Recognition of a thioredoxin-like protein by a nanobody

The surface that this nanobody covered, on a thioredoxin-like protein from caecilians (Gymnophiona), was largely helical. Acidic and polar side chains lay among histidine, methionine and phenylalanine, while neighbouring strands and loops added tyrosines, glycines and basic residues. All structures and outcomes described here were computed predictions, untested by experiment.

The target sequence was: MVVREITSEEMFHQVLMMSYGTPVIAIFKASWCGACNSIIPYFHDLSNQFNGFLFLEIDVNKVQVLFDSFGIGLYPTFILFKGGYKRSEFNGADPSRLQAEIENLNNY

The starting nanobody sequence was: QVQLQESGGGLVQAGGSLRLSCAVSGITISTYIMYWYRQAPGKQRELVAIILTSGTLLYADSAKGRFTISRDNTKNTVYLQMDNLKPEDTAVYYCNANGRRGDYWGQGTQVTVSS

A model of the two together, with the target as the first chain:
Amino acid sequence: MVVREITSEEMFHQVLMMSYGTPVIAIFKASWCGACNSIIPYFHDLSNQFNGFLFLEIDVNKVQVLFDSFGIGLYPTFILFKGGYKRSEFNGADPSRLQAEIENLNNY
Amino acid sequence: QVQLQESGGGLVQAGGSLRLSCAVSGITISTYIMYWYRQAPGKQRELVAIILTSGTLLYADSAKGRFTISRDNTKNTVYLQMDNLKPEDTAVYYCNANGRRGDYWGQGTQVTVSS
């Protein structure tokens, strides 16, 4: 299992604290979001290709407090972390951009 | 206007202690997740400690057992107590508040630990 579902704000922050040095990419999504559903299979494919990353799924209906904390109002939104520090954020179901952002973070 | 002002840094010998403060204005810290980060010369900024709105405390492995994050909601101030300091703790320490209304950073305070 290469994509991890986040079920609480505490779990999310524990993952960030424990991931030191390991790049993390999180998708902030909703089950009713068509654009989210269209890119999620590709997100899973990327998790197999970039097995040195932690890939996280965060559903607004399960962990709304994180959406509030990061000010997320567009779905899907991707946030990339390294060392627990946010490196980039973007929204939209754009496979080419998602891969490019992952490759950029991998080179840091 | 939101301001975060770190203070309490300085030069200290290995084994010593420092207490960092982050005085906050323009927001109420109890409704924000409060973070301490640090950045050593030539290294990427890294997460050190977190206090969640619930009051739950989380620490990086490098800080566990030596550092304590706390807050005083009446003074709207976050603290980082750093004990048993080591030369590898030398860095600029940053306070960060993250919440619905924004992501706010202080300018940092330098901590230098000599051997």
């Amino acid at each position: 299992m290469v994509v991890r579902e986040i079920t609480s704000e505490e779990m999310f922050h524990q993952v960030l604290m424990m991931s030191y040095g390991t790049p993390v990419i999180a998708i902030f999504k909703a089950s009713w979001c068509g654009a989210c559903n269209s890119i999620i299979p590709y997100f899973h494919d990327l998790s197999n290709q970039f097995n040195g990353f932690l890939f996280l799924e965060i559903d607004v209906n399960k962990v709304q407090v994180l959406f509030d904390s990061f000010g997320i109002g567009l779905y899907p939104t991707f946030i990339l972390f390294k060392g627990g520090y946010k490196r980039s954020e973007f929204n939209g179901a754009d496979p080419s951009r998602l891969q490019a952002e992952i490759e950029n973070l991998n080179n840091y | 206007q939101v301001q975060l002002q770190e203070s309490g840094g300085g030069l200290v010998q290995a084994g010593g202690s420092l207490r960092l403060s982050c005085a906050v204005s323009g927001i109420t810290i109890s409704t924000y997740i409060m973070y301490w980060y640090r950045q050593a010369p030539g290294k990427q900024r890294e997460l050190v400690a977190i206090i969640l709105t619930s009051g739950t405390l989380l620490y990086a492995d490098s800080a566990k057992g030596r550092f304590t994050i706390s807050r005083d909601n009446t003074k709207n101030t976050v603290y980082l107590q750093m004990d048993n300091l080591k030369p590898e703790d030398t860095a600029v320490y940053y306070c960060n508040a993250n919440g619905r209304r924004g992501d706010y950073w202080g300018q940092g305070t330098q901590v230098t630990v000599s051997s």

Residues are numbered sequentially along each chain, not by an antibody scheme. At the start, the binder's framework residues Tyr37, Arg45 and Trp105 lay against target Tyr85, and its three variable loops, CDR1 to CDR3, met the helices. Every substitution was made in the binder, and each mutant was compared with its parent, the best design up to that point.

The substitution Y35G removed a CDR1 side chain that packed against target His13 and hydrogen-bonded to it. The mutant was predicted to associate with the target far less readily than the parent. No reliable bound structure emerged, probably because glycine could replace neither the ring nor its hydroxyl.

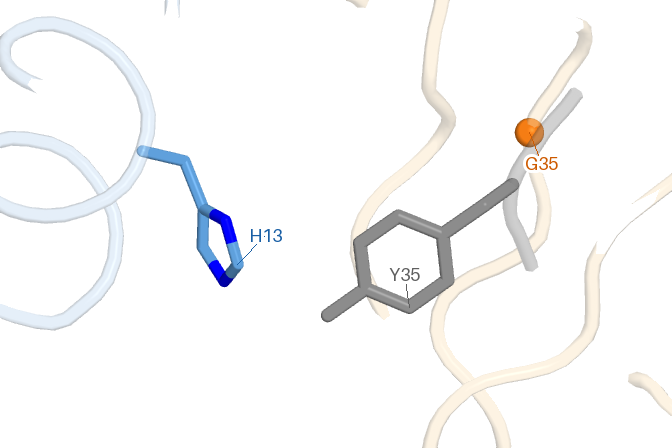
Y35G is shown beside target His13, with the old side chain gray, the new residue orange and the target blue. In every panel, a dashed line is a polar contact in that particular model; the text counts only contacts that most of the models share.

G99D and R100Y altered CDR3, where Gly99 grazed target Asp68 and Ser69, and Arg100 held Asp68 through packing, a salt bridge and a backbone hydrogen bond. Versus the parent, this was expected to be much the weaker binder, and its placement was uncertain. Adding an acid while removing a positive charge plausibly suited the target's aspartate poorly.

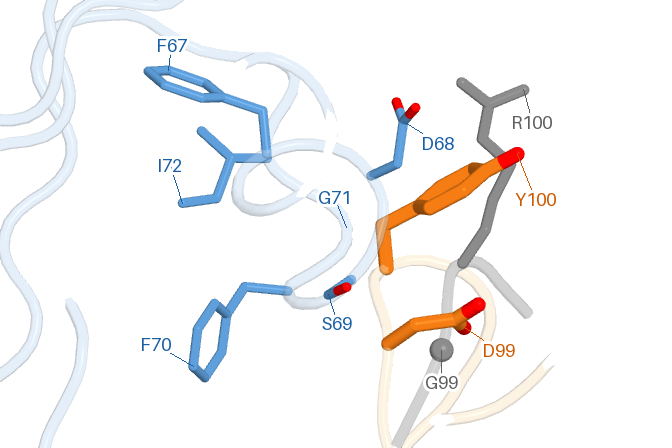
G99D and R100Y are laid onto the parent's pose near target Asp68 and Ser69.

T56D and G99A replaced Thr56 of CDR2, at the edge of target Glu10, and Gly99, beside target Asp68 and Ser69. The complex was predicted to form far less readily, and it had no well-defined geometry. Repulsion between the new aspartate and Glu10 may have contributed, although the alanine was not tested alone.

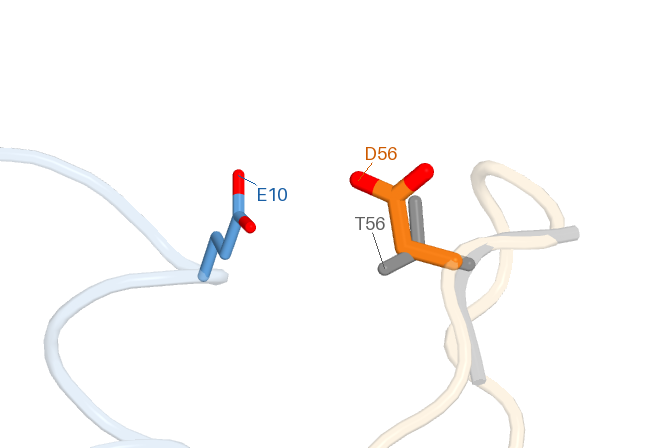
T56D is shown beside target Glu10.

I50P changed a CDR2 residue resting on target His13 and Met17, while G99L changed the glycine near target Asp68. Together they greatly decreased the predicted affinity, leaving no dependable model of the complex. Proline restricts the backbone and lacks an amide hydrogen, so it may have distorted the base of CDR2.

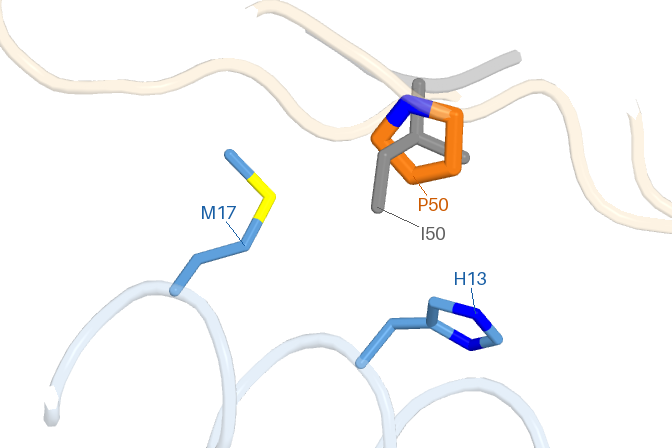
I50P is shown with target His13 and Met17.

Y35M and R100Y exchanged the tyrosine bonded to target His13 and the arginine paired with target Asp68. Set against the parent, the mutant was far inferior in modelled binding, and its contacts could not be assigned. Both new side chains were sizeable, which suggested that bulk alone could not stand in for the original chemistry.

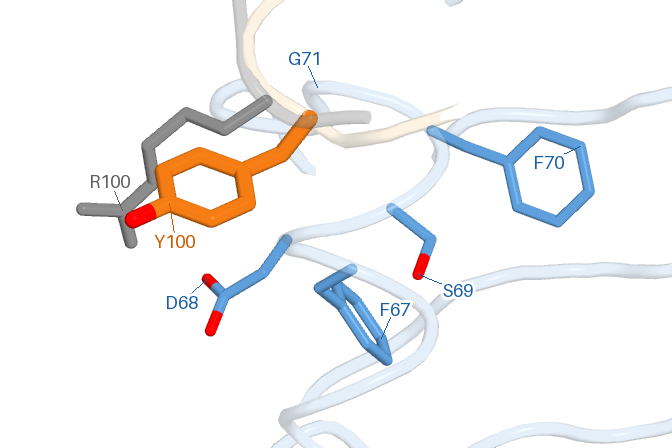
R100Y is overlaid on the parent's pose near target Asp68 and Ser69.

Y59K and N98L altered residues in only light contact, Tyr59 of CDR2 with target Met17 and Asn98 of CDR3 with target Ser69 and Phe70. The mutant was predicted to associate more readily, and it became the parent. Lys59 remained peripheral, but Leu98 now packed against Ser69 and Phe70. A nonpolar side chain probably matched the aromatic ring better than an amide had.

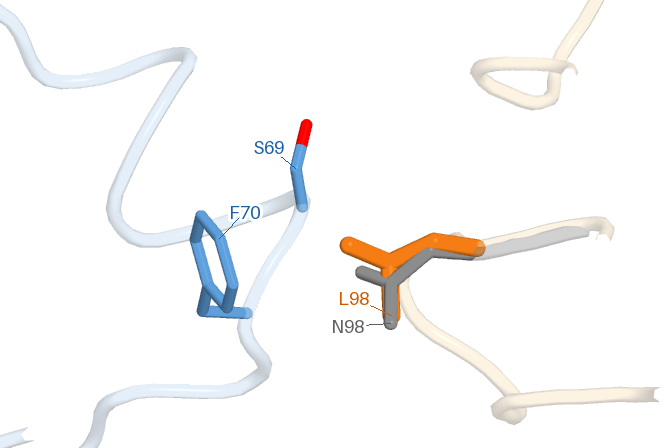
N98L is shown with target Ser69 and Phe70.

L52T and L58V shortened the CDR2 leucines, of which Leu52 covered target Glu9, Glu10 and His13, and Leu58 covered target His13 and Gln14. Compared with the new parent, this was computed to be a much weaker binder, with no settled position on the target. The shorter, beta-branched side chains may have failed to reach the helix.

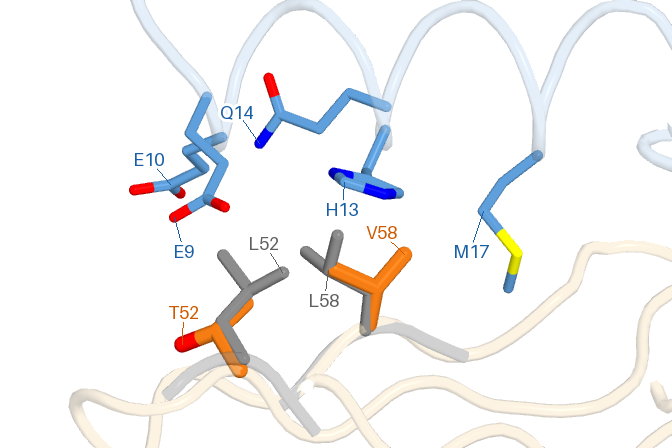
L52T and L58V are laid onto the parent's pose near target Glu9, Glu10, His13 and Gln14.

Y35S and R100Q replaced the ring on target His13 and the arginine salt-bridged to target Asp68. With these substitutions, the complex was expected to form far less readily, and its structure was unresolved. Both replacements could still make hydrogen bonds, so the missing ring, the missing charge or both were likely responsible.

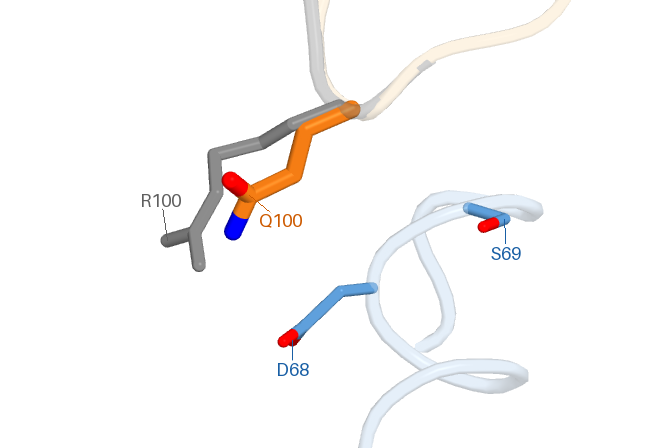
R100Q is overlaid on the parent's pose beside target Asp68 and Ser69.

Y35T and L52R changed residues that both leaned on target His13, the leucine also meeting target Glu9 and Glu10. Predicted affinity fell steeply, and no binding mode could be trusted. Any attraction between the arginine and the glutamates apparently failed to repay the loss of packing around the histidine.

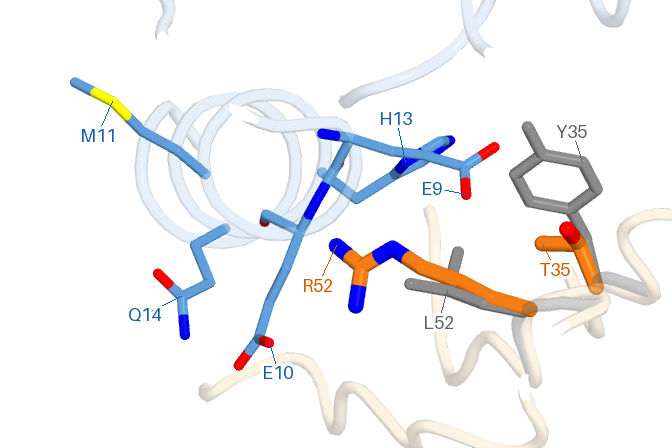
Y35T and L52R are laid onto the parent's pose near target Glu9, Glu10 and His13.

I33D and L98S replaced Ile33 of CDR1, which now brushed target Glu9, His13 and Ser69, and Leu98, which lay on target Ser69 and Phe70. Beside that of the parent, the computed binding was far inferior, with no clear docking arrangement. Serine presumably gave up the nonpolar contact, and aspartate may have been repelled by Glu9.

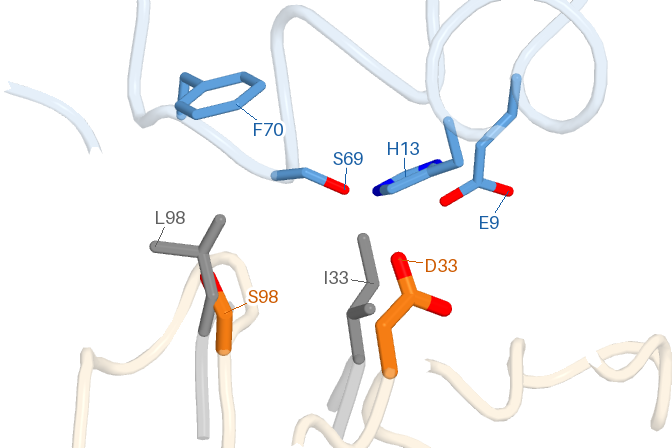
I33D and L98S are shown with target Glu9, His13, Ser69 and Phe70.

I50V trimmed the side chain on target His13 and Met17, and G99S added a small one where glycine skirted target Asp68 and Ser69. The mutant was predicted to associate far more readily than the parent, and both substitutions were carried forward. Val50 and Ser99 kept the partners of their predecessors, so the contacts did not explain the gain, and neither could be given sole credit.

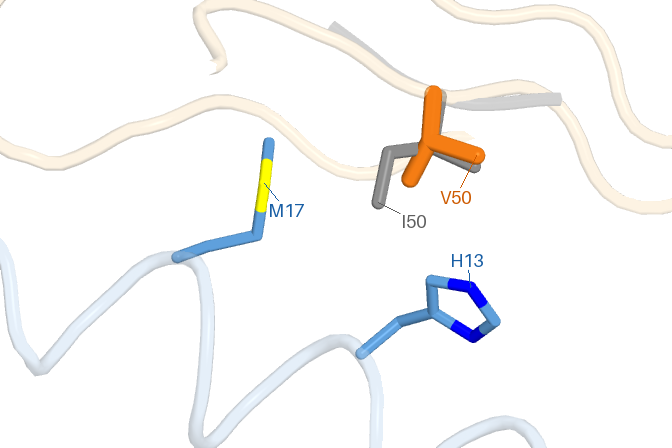
I50V is shown with target His13 and Met17.

L52S and R100L replaced the leucine over target Glu9, Glu10 and His13 and the arginine that packed against target Asp68 and bonded to its backbone. Versus the parent, this was modelled as much the weaker binder, and it could not be placed reliably. Serine may have covered too little of the helix, and leucine offered the aspartate no polar side chain.

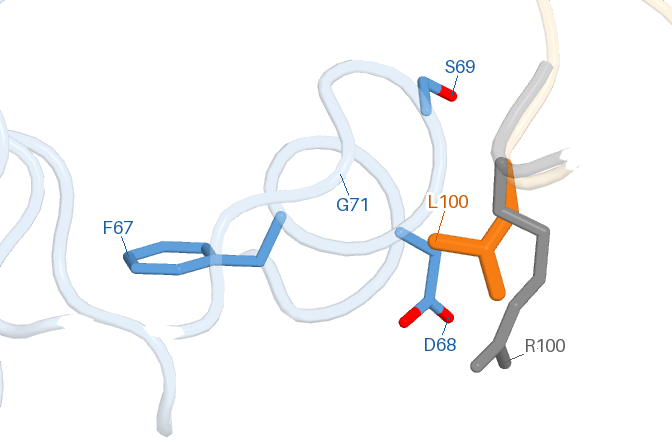
R100L is overlaid on the parent's pose near target Asp68 and Ser69.

K59Y restored the original tyrosine where lysine only grazed target Met17. The complex was predicted to form about as readily as before, and the parent kept Lys59. The tyrosine's contact was equally marginal, which suggested that the earlier gain from Y59K and N98L had come mainly from the leucine.

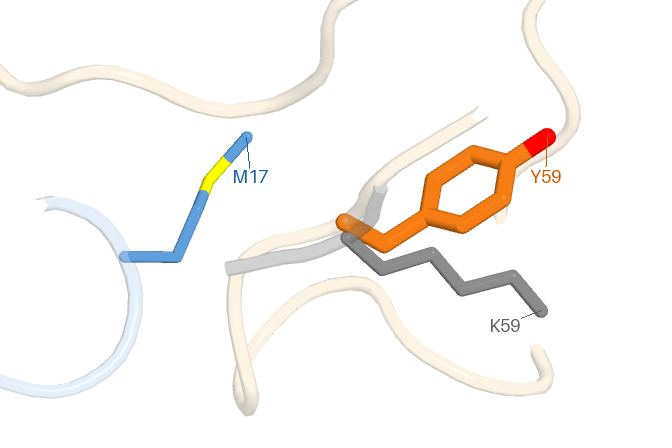
K59Y is shown beside target Met17.

V50I and L58F enlarged side chains that shared target His13 and Met17, with Leu58 also reaching target Gln14. The pair sharply decreased the computed affinity and left the interface undefined. Isoleucine had been accommodated in earlier parents, so the loss may have combined crowding by phenylalanine with the surrender of any advantage from valine.

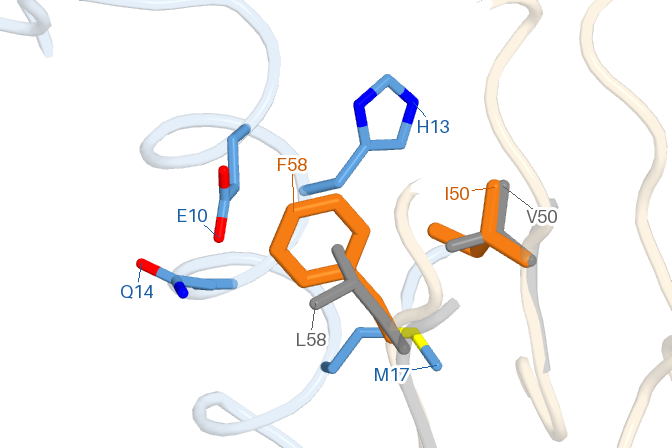
V50I and L58F are laid onto the parent's pose near target His13, Gln14 and Met17.

T56N and R100S replaced Thr56, by now resting on target Glu10, and Arg100, the partner of target Asp68. Set against the parent, the mutant was far inferior in predicted binding. Asn56 gained a hydrogen bond to Glu10, but Ser100 lost the backbone bond and only skimmed target Asp68 and Ser69. The loss in CDR3 seemed to outweigh the new bond.

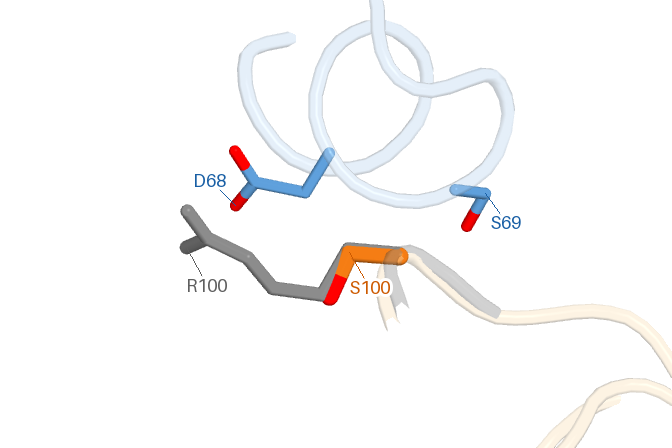
R100S is shown with target Asp68 and Ser69.

L58F and L98F put rings in place of Leu58, on target His13, Gln14 and Met17, and Leu98, on target Phe70. The mutant was expected to associate far less readily than the parent, and it gave no convincing complex. Both positions stayed hydrophobic, so size or shape was the likelier problem at one or both.

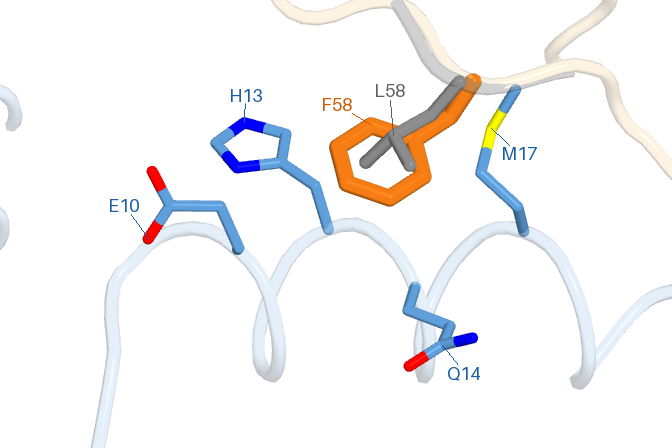
L58F is shown with target His13, Gln14 and Met17.

V50I and L52P changed the valine on target His13 and Met17 and the leucine on target Glu9, Glu10 and His13. Relative to the parent, this was predicted to be a far weaker binder, of uncertain orientation. Proline probably lacked the leucine's reach and may have reshaped CDR2, though the isoleucine could also have contributed.

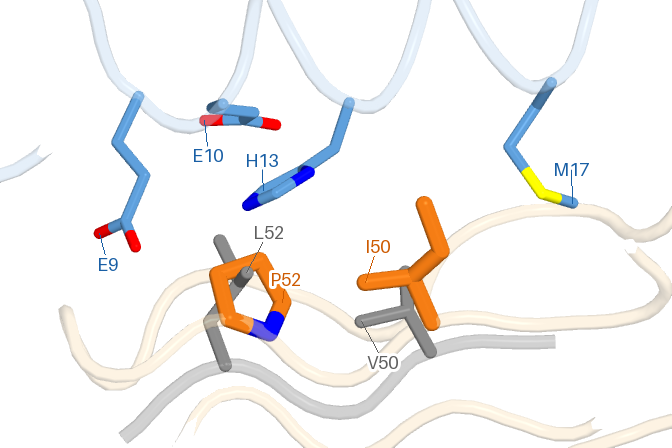
V50I and L52P are shown with target Glu9, Glu10, His13 and Met17.

V50M lengthened the side chain on target His13 and Met17, while S99G removed the one bordering target Asp68 and Ser69. The modelled complex formed far less readily, and no firm contacts could be read from it. Methionine may have been too long, or glycine may have loosened CDR3.

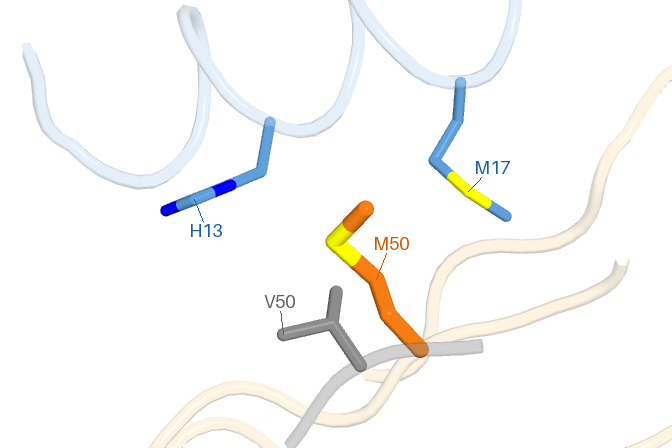
V50M is shown with target His13 and Met17.

T53R replaced a CDR2 threonine that had no consistent contact with the target. The substitution increased the predicted affinity and was retained. Arg53 formed a salt bridge with target Glu9 and a hydrogen bond with target Ser69. Its long, positively charged side chain probably helped by reaching partners that threonine could not.

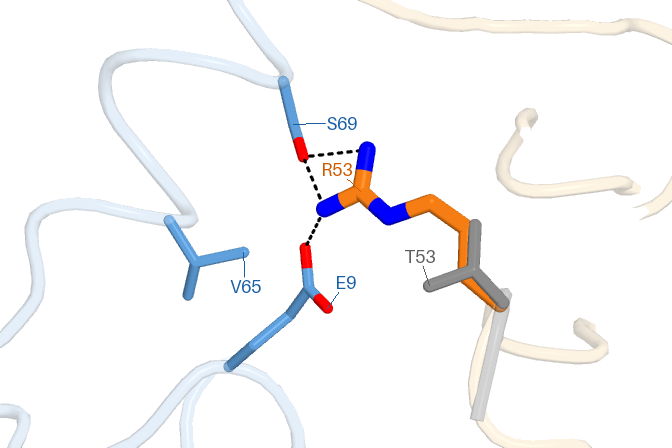
T53R is shown with target Glu9, Val65 and Ser69.

This mutant was the best design overall. It carried I50V, T53R, Y59K, N98L and G99S, and it was predicted to bind far better than the starting nanobody, through a confidently modelled interface.

Its sequence was: QVQLQESGGGLVQAGGSLRLSCAVSGITISTYIMYWYRQAPGKQRELVAVILRSGTLLKADSAKGRFTISRDNTKNTVYLQMDNLKPEDTAVYYCNALSRRGDYWGQGTQVTVSS

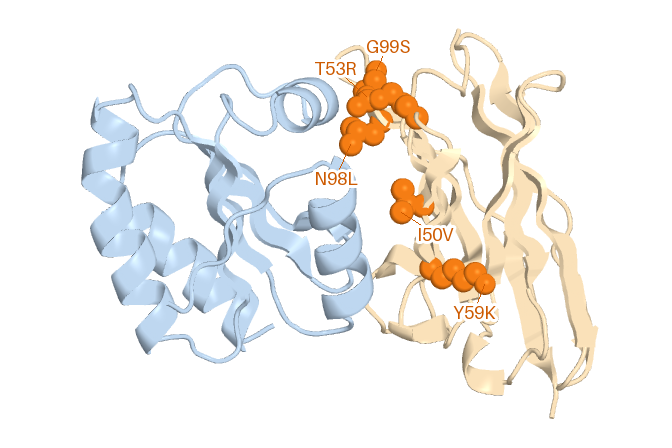
The final complex is shown with the target pale blue, the binder pale orange and the side chains that differ from the start as orange spheres.

The predictions favored a binder that closely enclosed target His13 and its helical neighbours, using a hydrogen-bonding aromatic ring at Tyr35 and aliphatic side chains at Val50, Leu52 and Leu58. They also favored a nonpolar Leu98 against target Phe70, and arginines at binder positions 53 and 100 facing target Glu9 and Asp68. The compact Val50 and the small, polar Ser99 were beneficial as a pair. Framework contacts with target Gly83, Gly84, Tyr85 and Arg87 appeared in both the starting and final designs, although their importance was never probed.

The predictions disfavored removing the binder's Tyr35 ring. On the less certain evidence of paired substitutions, they also disfavored replacing Arg100, shortening the interface leucines, introducing phenylalanine at position 58 or 98, putting proline in CDR2, and bringing aspartates close to the target's own acidic residues.